Editing a nanobody against a WXG100 family protein

The surface that the binder covers is a largely helical face of a WXG100 family type VII secretion target from Streptomyces, possibly one domain of the full protein. Lysines, glutamates and histidines line this face, with small hydrophobic side chains among them. The binder is a nanobody (VHH), and both chains are numbered sequentially, without an antibody numbering scheme. All structures are computed rather than measured, so every effect on binding is a prediction.

Target sequence: MAASGFDVDTHQLKNEAPKFNRESAALAKAAEKLKHSLDGLGEPWGDDEQGKKFEGVYSPHRTQIERAAHALVKGLESIGKAMKDMADNHEEADRSNASGFTSQGGGVH

Starting binder sequence: QVQLVESGGGVVQPGRSLRLSCAASGSISSFNSVGWYRQAPGKQRELVASIFTEDGETNYADSVKGRFTISRDNSKNTMYLQMNSLKPEDTAVYYCYAYDLLLPGRSGDDDYYYWGQGTQVTVSS

Each round edits the current lead, initially the starting binder, and is compared with it.

Round 1 makes F52Y+L102S, and one would expect this variant to bind about as tightly as the current lead. In CDR2, tyrosine rests against target K29, E32 and K33 just as phenylalanine does. In CDR3, serine gives up the leucine's contacts with target V73, K74 and E77, and framework Y37 loses its hydrogen bond to target H36. These contacts may be dispensable, or the tyrosine may offset their loss. Neither edit is kept.

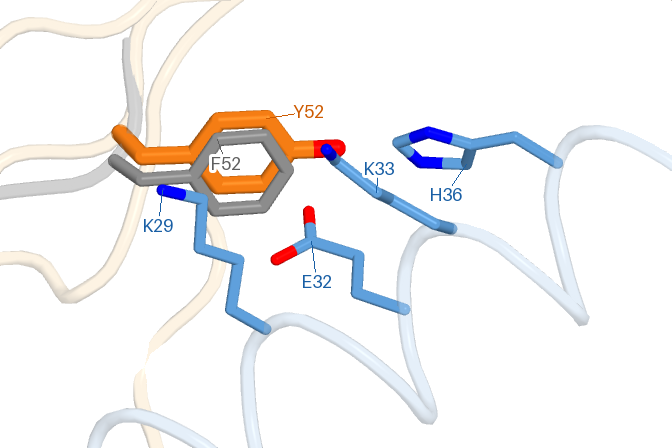
F52Y beside target K29, E32, K33 and H36, with the old side chain gray, the new one orange and target residues blue. Only one of the repeated predictions is pictured each time, with dashes for its possible hydrogen bonds; the description keeps to bonds found in a majority of the models.

In round 2, scoring F52Q+L101M suggests poorer binding. The variant has no reliable placement on the target, so its contacts are unknown. Glutamine removes the ring that lies across target K29, E32 and K33. Flexible methionine replaces a CDR3 leucine that sits against target A28, H70 and V73 and hydrogen-bonds to H70 through its backbone. Either edit could be responsible, and both are dropped.

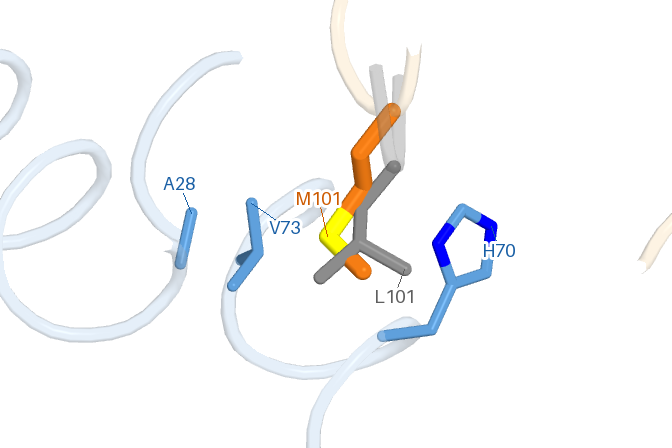
L101M with target A28, H70 and V73.

Round 3 brings G108D+Y112A, both in CDR3, which in this model leave the binder no better or worse at binding. Alanine loses the tyrosine's hydrogen bond and packing with target H70, while aspartate only grazes target H70 and K74, where glycine has no stable contact. The pose shifts, and binder Y97 loses its hydrogen bond to target E32. The contacts do not explain why these losses are tolerated. The current lead stays.

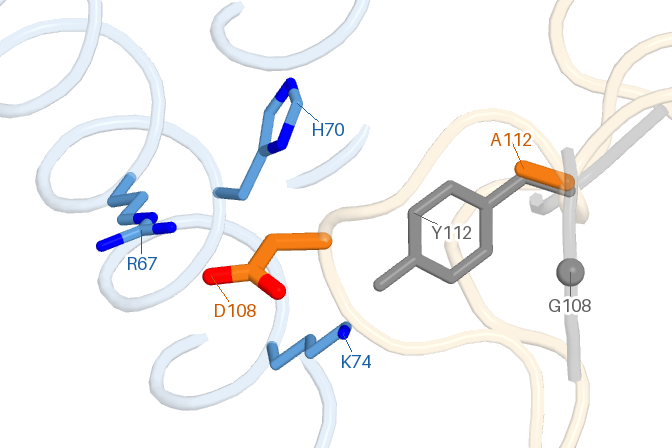
G108D+Y112A near target R67, H70 and K74, with the old binder laid onto the new pose.

Adding N32W+L103Y in round 4 should, by prediction, make binding weaker. In the current lead, CDR1 N32 lies against target A28, and CDR3 L103 brushes target H70 and K74. Both replacements are larger aromatic residues that may crowd the helices, but the variant's pose is too uncertain to confirm this. It is set aside.

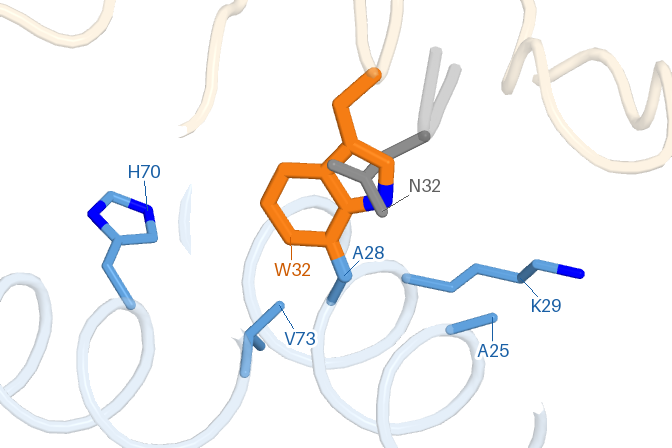
N32W with target A25, A28, K29, H70 and V73.

With N59K+Y99H in round 5, the predicted hold on the target loosens, and no dependable pose emerges. CDR2 N59 has only marginal contact with target H36, whereas CDR3 Y99 leans on target E32. Lysine adds positive charge near a lysine-rich helix, and histidine is a smaller, more polar ring. Either could be unfavorable, and neither is retained.

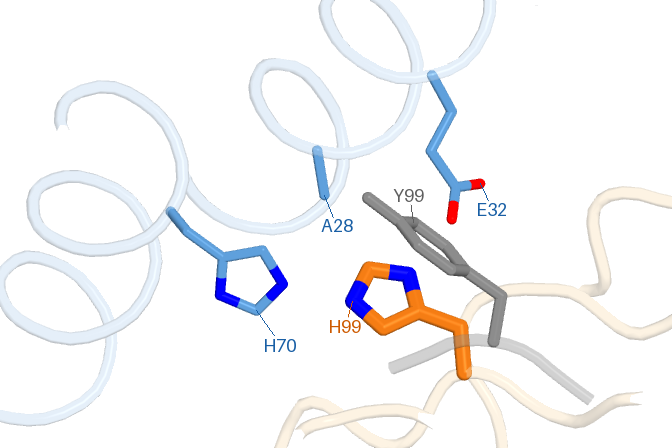
Y99H with target A28, E32 and H70.

Round 6 makes Y99F+L101V, for which one would expect about the same binding as the current lead. Without the hydroxyl, F99 only skims target E32 and H70. The shorter V101 keeps target H70 and V73 and picks up K74, but loses A28 and the backbone hydrogen bond. A branched hydrophobic residue of either size therefore seems workable at position 101. The current lead is unchanged.

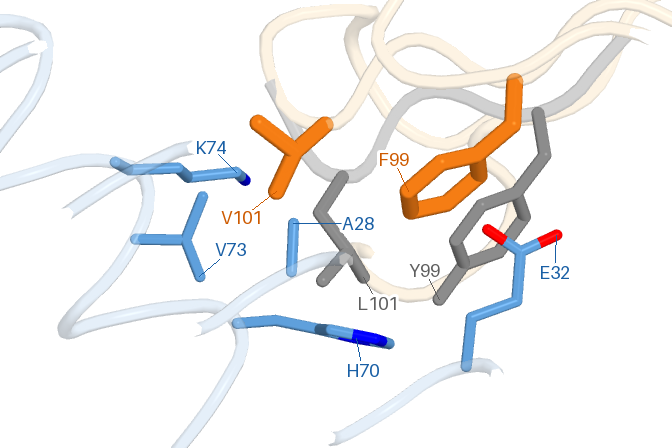
L101V and Y99F with target A28, E32, H70, V73 and K74.

Scoring F52Y+Y99V in round 7 suggests better binding. Y52 again covers target K29, E32 and K33, and V99 maintains contact with target E32 using a much smaller side chain. Elsewhere, framework R45 gains a salt bridge to target D39. Removing bulk at position 99 may let the binder settle more favorably, although neither edit is tested alone. Both are carried forward in the new current lead.

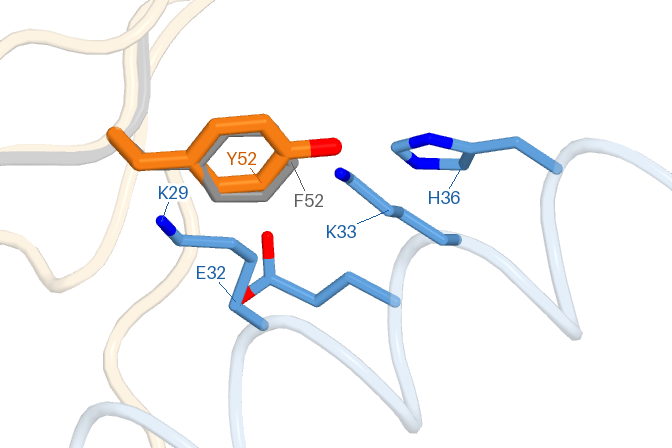
F52Y with target K29, E32, K33 and H36.

In round 8, V99L+S107H appears to leave the modeled binder worse at binding. Leucine still meets target E32, while CDR3 H107 loses the serine's faint contact with target R67. Framework Y37 no longer rests on target H36 or hydrogen-bonds to D39, though a like-charge approach of binder R45 to target K35 also disappears. The edits may disturb how the framework sits, and both are discarded.

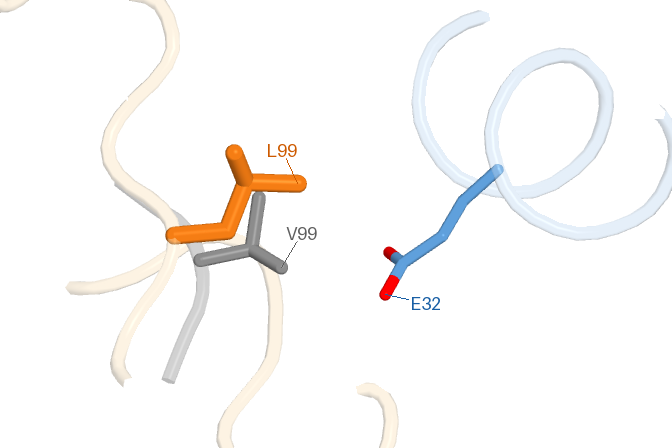
V99L with target E32.

Adding Y52D+D55R to CDR2 in round 9 is predicted to make binding far weaker, and the variant cannot be placed with confidence. Aspartate removes the ring over target K29, E32 and K33 and brings negative charge toward E32. Arginine replaces the salt bridge from binder D55 to target K29 with a likely repulsion. Both are plausible causes, and the current lead stays.

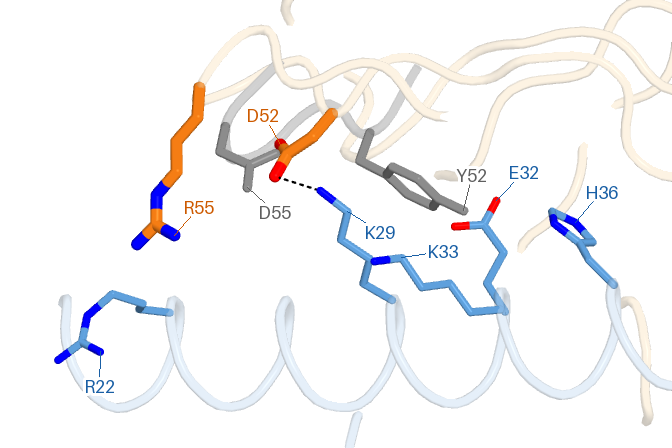
Y52D+D55R with target R22, K29, E32, K33 and H36.

With N32K+S33T in round 10, the computed hold loosens greatly, again without a trustworthy pose. In CDR1 of the current lead, N32 lightly touches target A28 and E32, and S33 hydrogen-bonds to that glutamate. Lysine could in principle pair with it, and threonine keeps a hydroxyl, so the loss may reflect a shortage of room for larger side chains. Neither edit is kept.

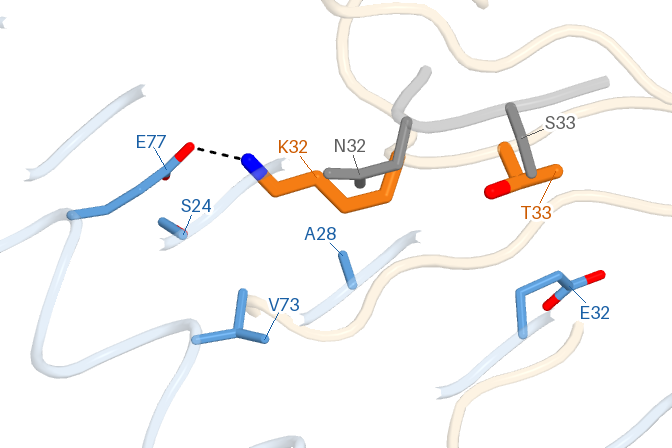
N32K+S33T with target S24, A28, E32, V73 and E77.

Round 11 makes E54P+S107A, and one would expect this variant to bind more weakly. CDR2 E54 lies against target A25, a contact that proline does not maintain, and alanine loses the slight touch of binder S107 on target R67. Proline also restricts the backbone and may reshape the loop, although its effect cannot be separated from that of the alanine. The variant is dropped.

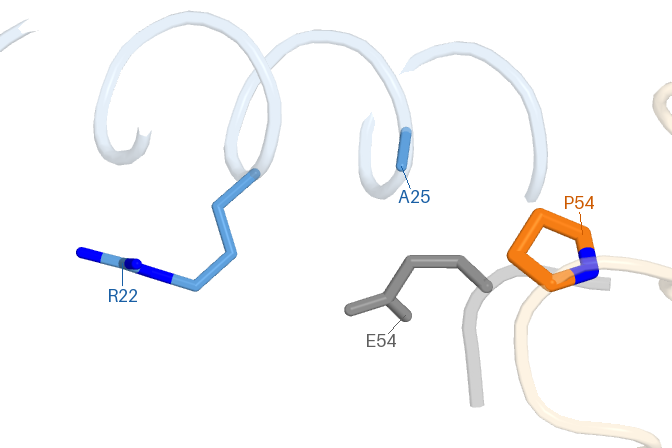
E54P with target R22 and A25.

For round 12, scoring E57Y+Y113H suggests much poorer binding, with the binder's position left unresolved. CDR2 E57 forms salt bridges with target K29 and K33, which neutral tyrosine cannot reproduce. CDR3 Y113 lies along target K35 and hydrogen-bonds to H36, and the shorter histidine may not reach them. The pair alters well-connected residues in separate loops, and is not retained.

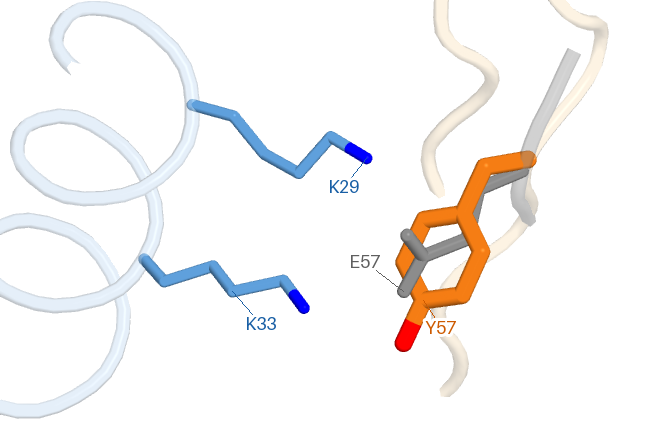
E57Y with target K29 and K33, the variant laid onto the earlier design's pose.

Round 13 introduces G105A+D109Y in CDR3, which in this model appears to leave the binder better at binding. Neither original residue has a lasting target contact. A105 now grazes target H70, and Y109 settles against target A31, K35 and E66, where a ring can cover the alanine and the nonpolar stems of the charged side chains. Binder R45 loses both its salt bridge to target D39 and its proximity to K35. The added packing probably contributes, though the edits are not separated. Both enter the current lead.

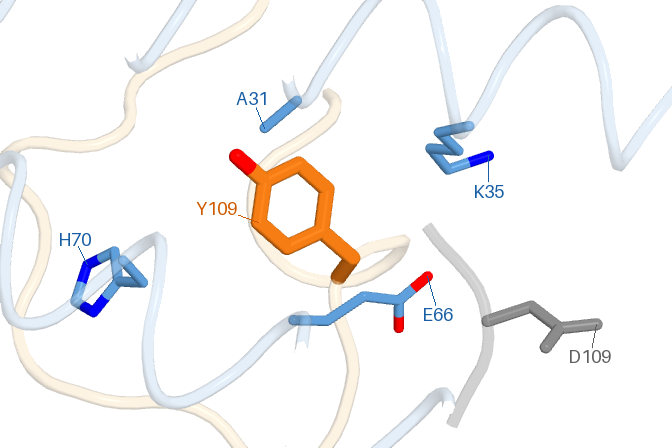
D109Y with target A31, K35, E66 and H70, the old binder laid onto the new pose.

Adding P104M+Y109R in round 14 is expected to make binding weaker. CDR3 M104 makes firmer contact with target K74 than proline does, but R109 keeps none of the tyrosine's contacts with target A31, K35 and E66. The pose moves, and binder L101 comes away from target A28 and H70, losing its backbone hydrogen bond. Losing the ring or the proline's rigidity may unsettle the loop. Both edits are discarded.

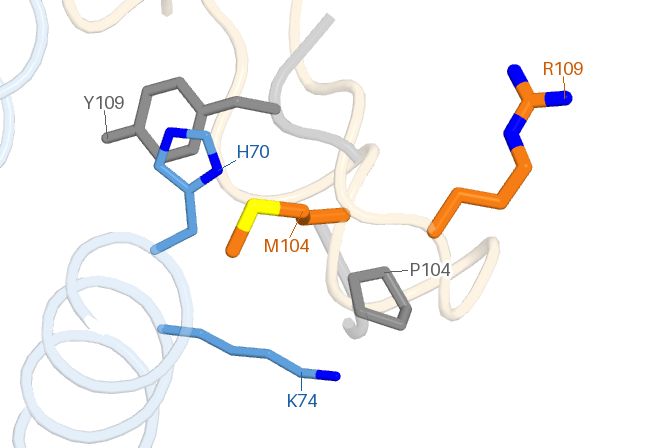
Y109R and P104M with target H70 and K74, the old binder laid onto the new pose.

With L103Y+Y109W in round 15, the modeled hold loosens. Y103 lacks the backbone hydrogen bond that L103 makes to target H70 in the current lead, and W109 fails to stay on target A31, K35 and E66. Relief of a like-charge approach between binder D110 and target D39 evidently does not compensate. Aromatic character alone seems insufficient at position 109, although L103Y, also present in round 4, may account for the decline. The current lead stays.

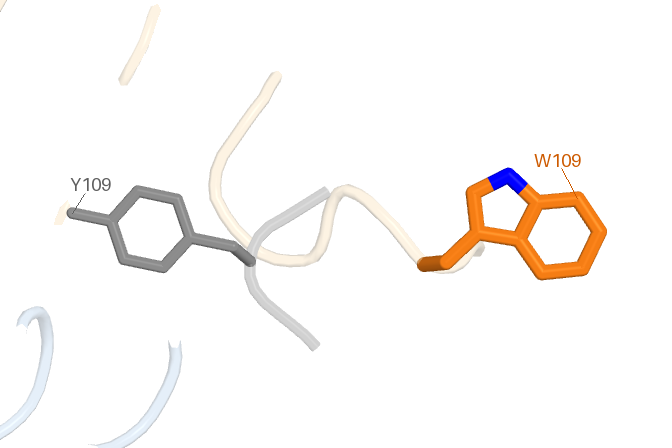
Y109W, with the old binder laid onto the new pose and no target residue near enough to draw.

Round 16 makes Y97F+Y112I in CDR3, and one would expect this variant to bind more tightly. F97 rests against target H36, which the tyrosine only brushes, and I112 keeps contact with target H70 without the hydrogen bond. Binder N32 gains a hydrogen bond to target E32 and Y37 meets target D39, though R45 again approaches target K35. Binder Y52, E54 and L102 lose contact with target K33, A25 and E77, respectively. Nonpolar contact with the histidines may outweigh these costs. Both edits are kept.

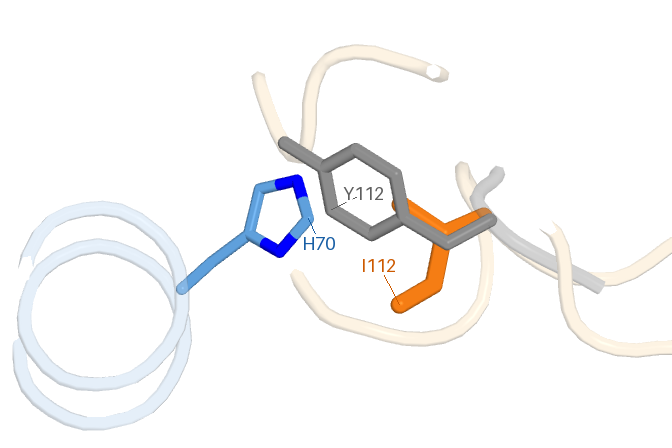
Y112I with target H70.

The best design overall is the round 16 variant, carrying F52Y+Y97F+Y99V+G105A+D109Y+Y112I. It is predicted to bind far better than the starting binder, with moderate confidence in the modeled interface.

Final binder sequence: QVQLVESGGGVVQPGRSLRLSCAASGSISSFNSVGWYRQAPGKQRELVASIYTEDGETNYADSVKGRFTISRDNSKNTMYLQMNSLKPEDTAVYYCFAVDLLLPARSGYDDIYYWGQGTQVTVSS

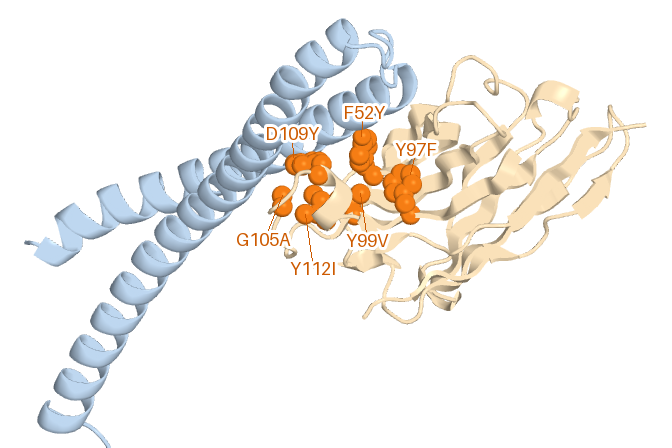
The final complex, with the target pale blue, the binder pale orange and side chains that differ from the start as orange spheres.

For this target, the predictions favor acidic binder residues at 55 and 57 facing target K29 and K33, an aromatic ring at 52 over target K29 and E32, and small polar residues at 32 and 33 that hydrogen-bond to that glutamate. In CDR3, they favor compact valine at 99, phenylalanine at 97 against target H36, and tyrosines at 109 and 113 along target K35. Target H70 is best served by nonpolar residues at 101, 105 and 112, with backbone hydrogen bonds from 101 and 103. Framework Y37, R45 and L47 complete the interface around target H36 and D39.

The predictions disfavor removing the CDR2 acids or the ring at 52, placing proline at 54, enlarging residues 32, 33 or 103, and exchanging Y109 for arginine or tryptophan. Because every edit is made in a pair, these preferences remain inferences about the individual positions.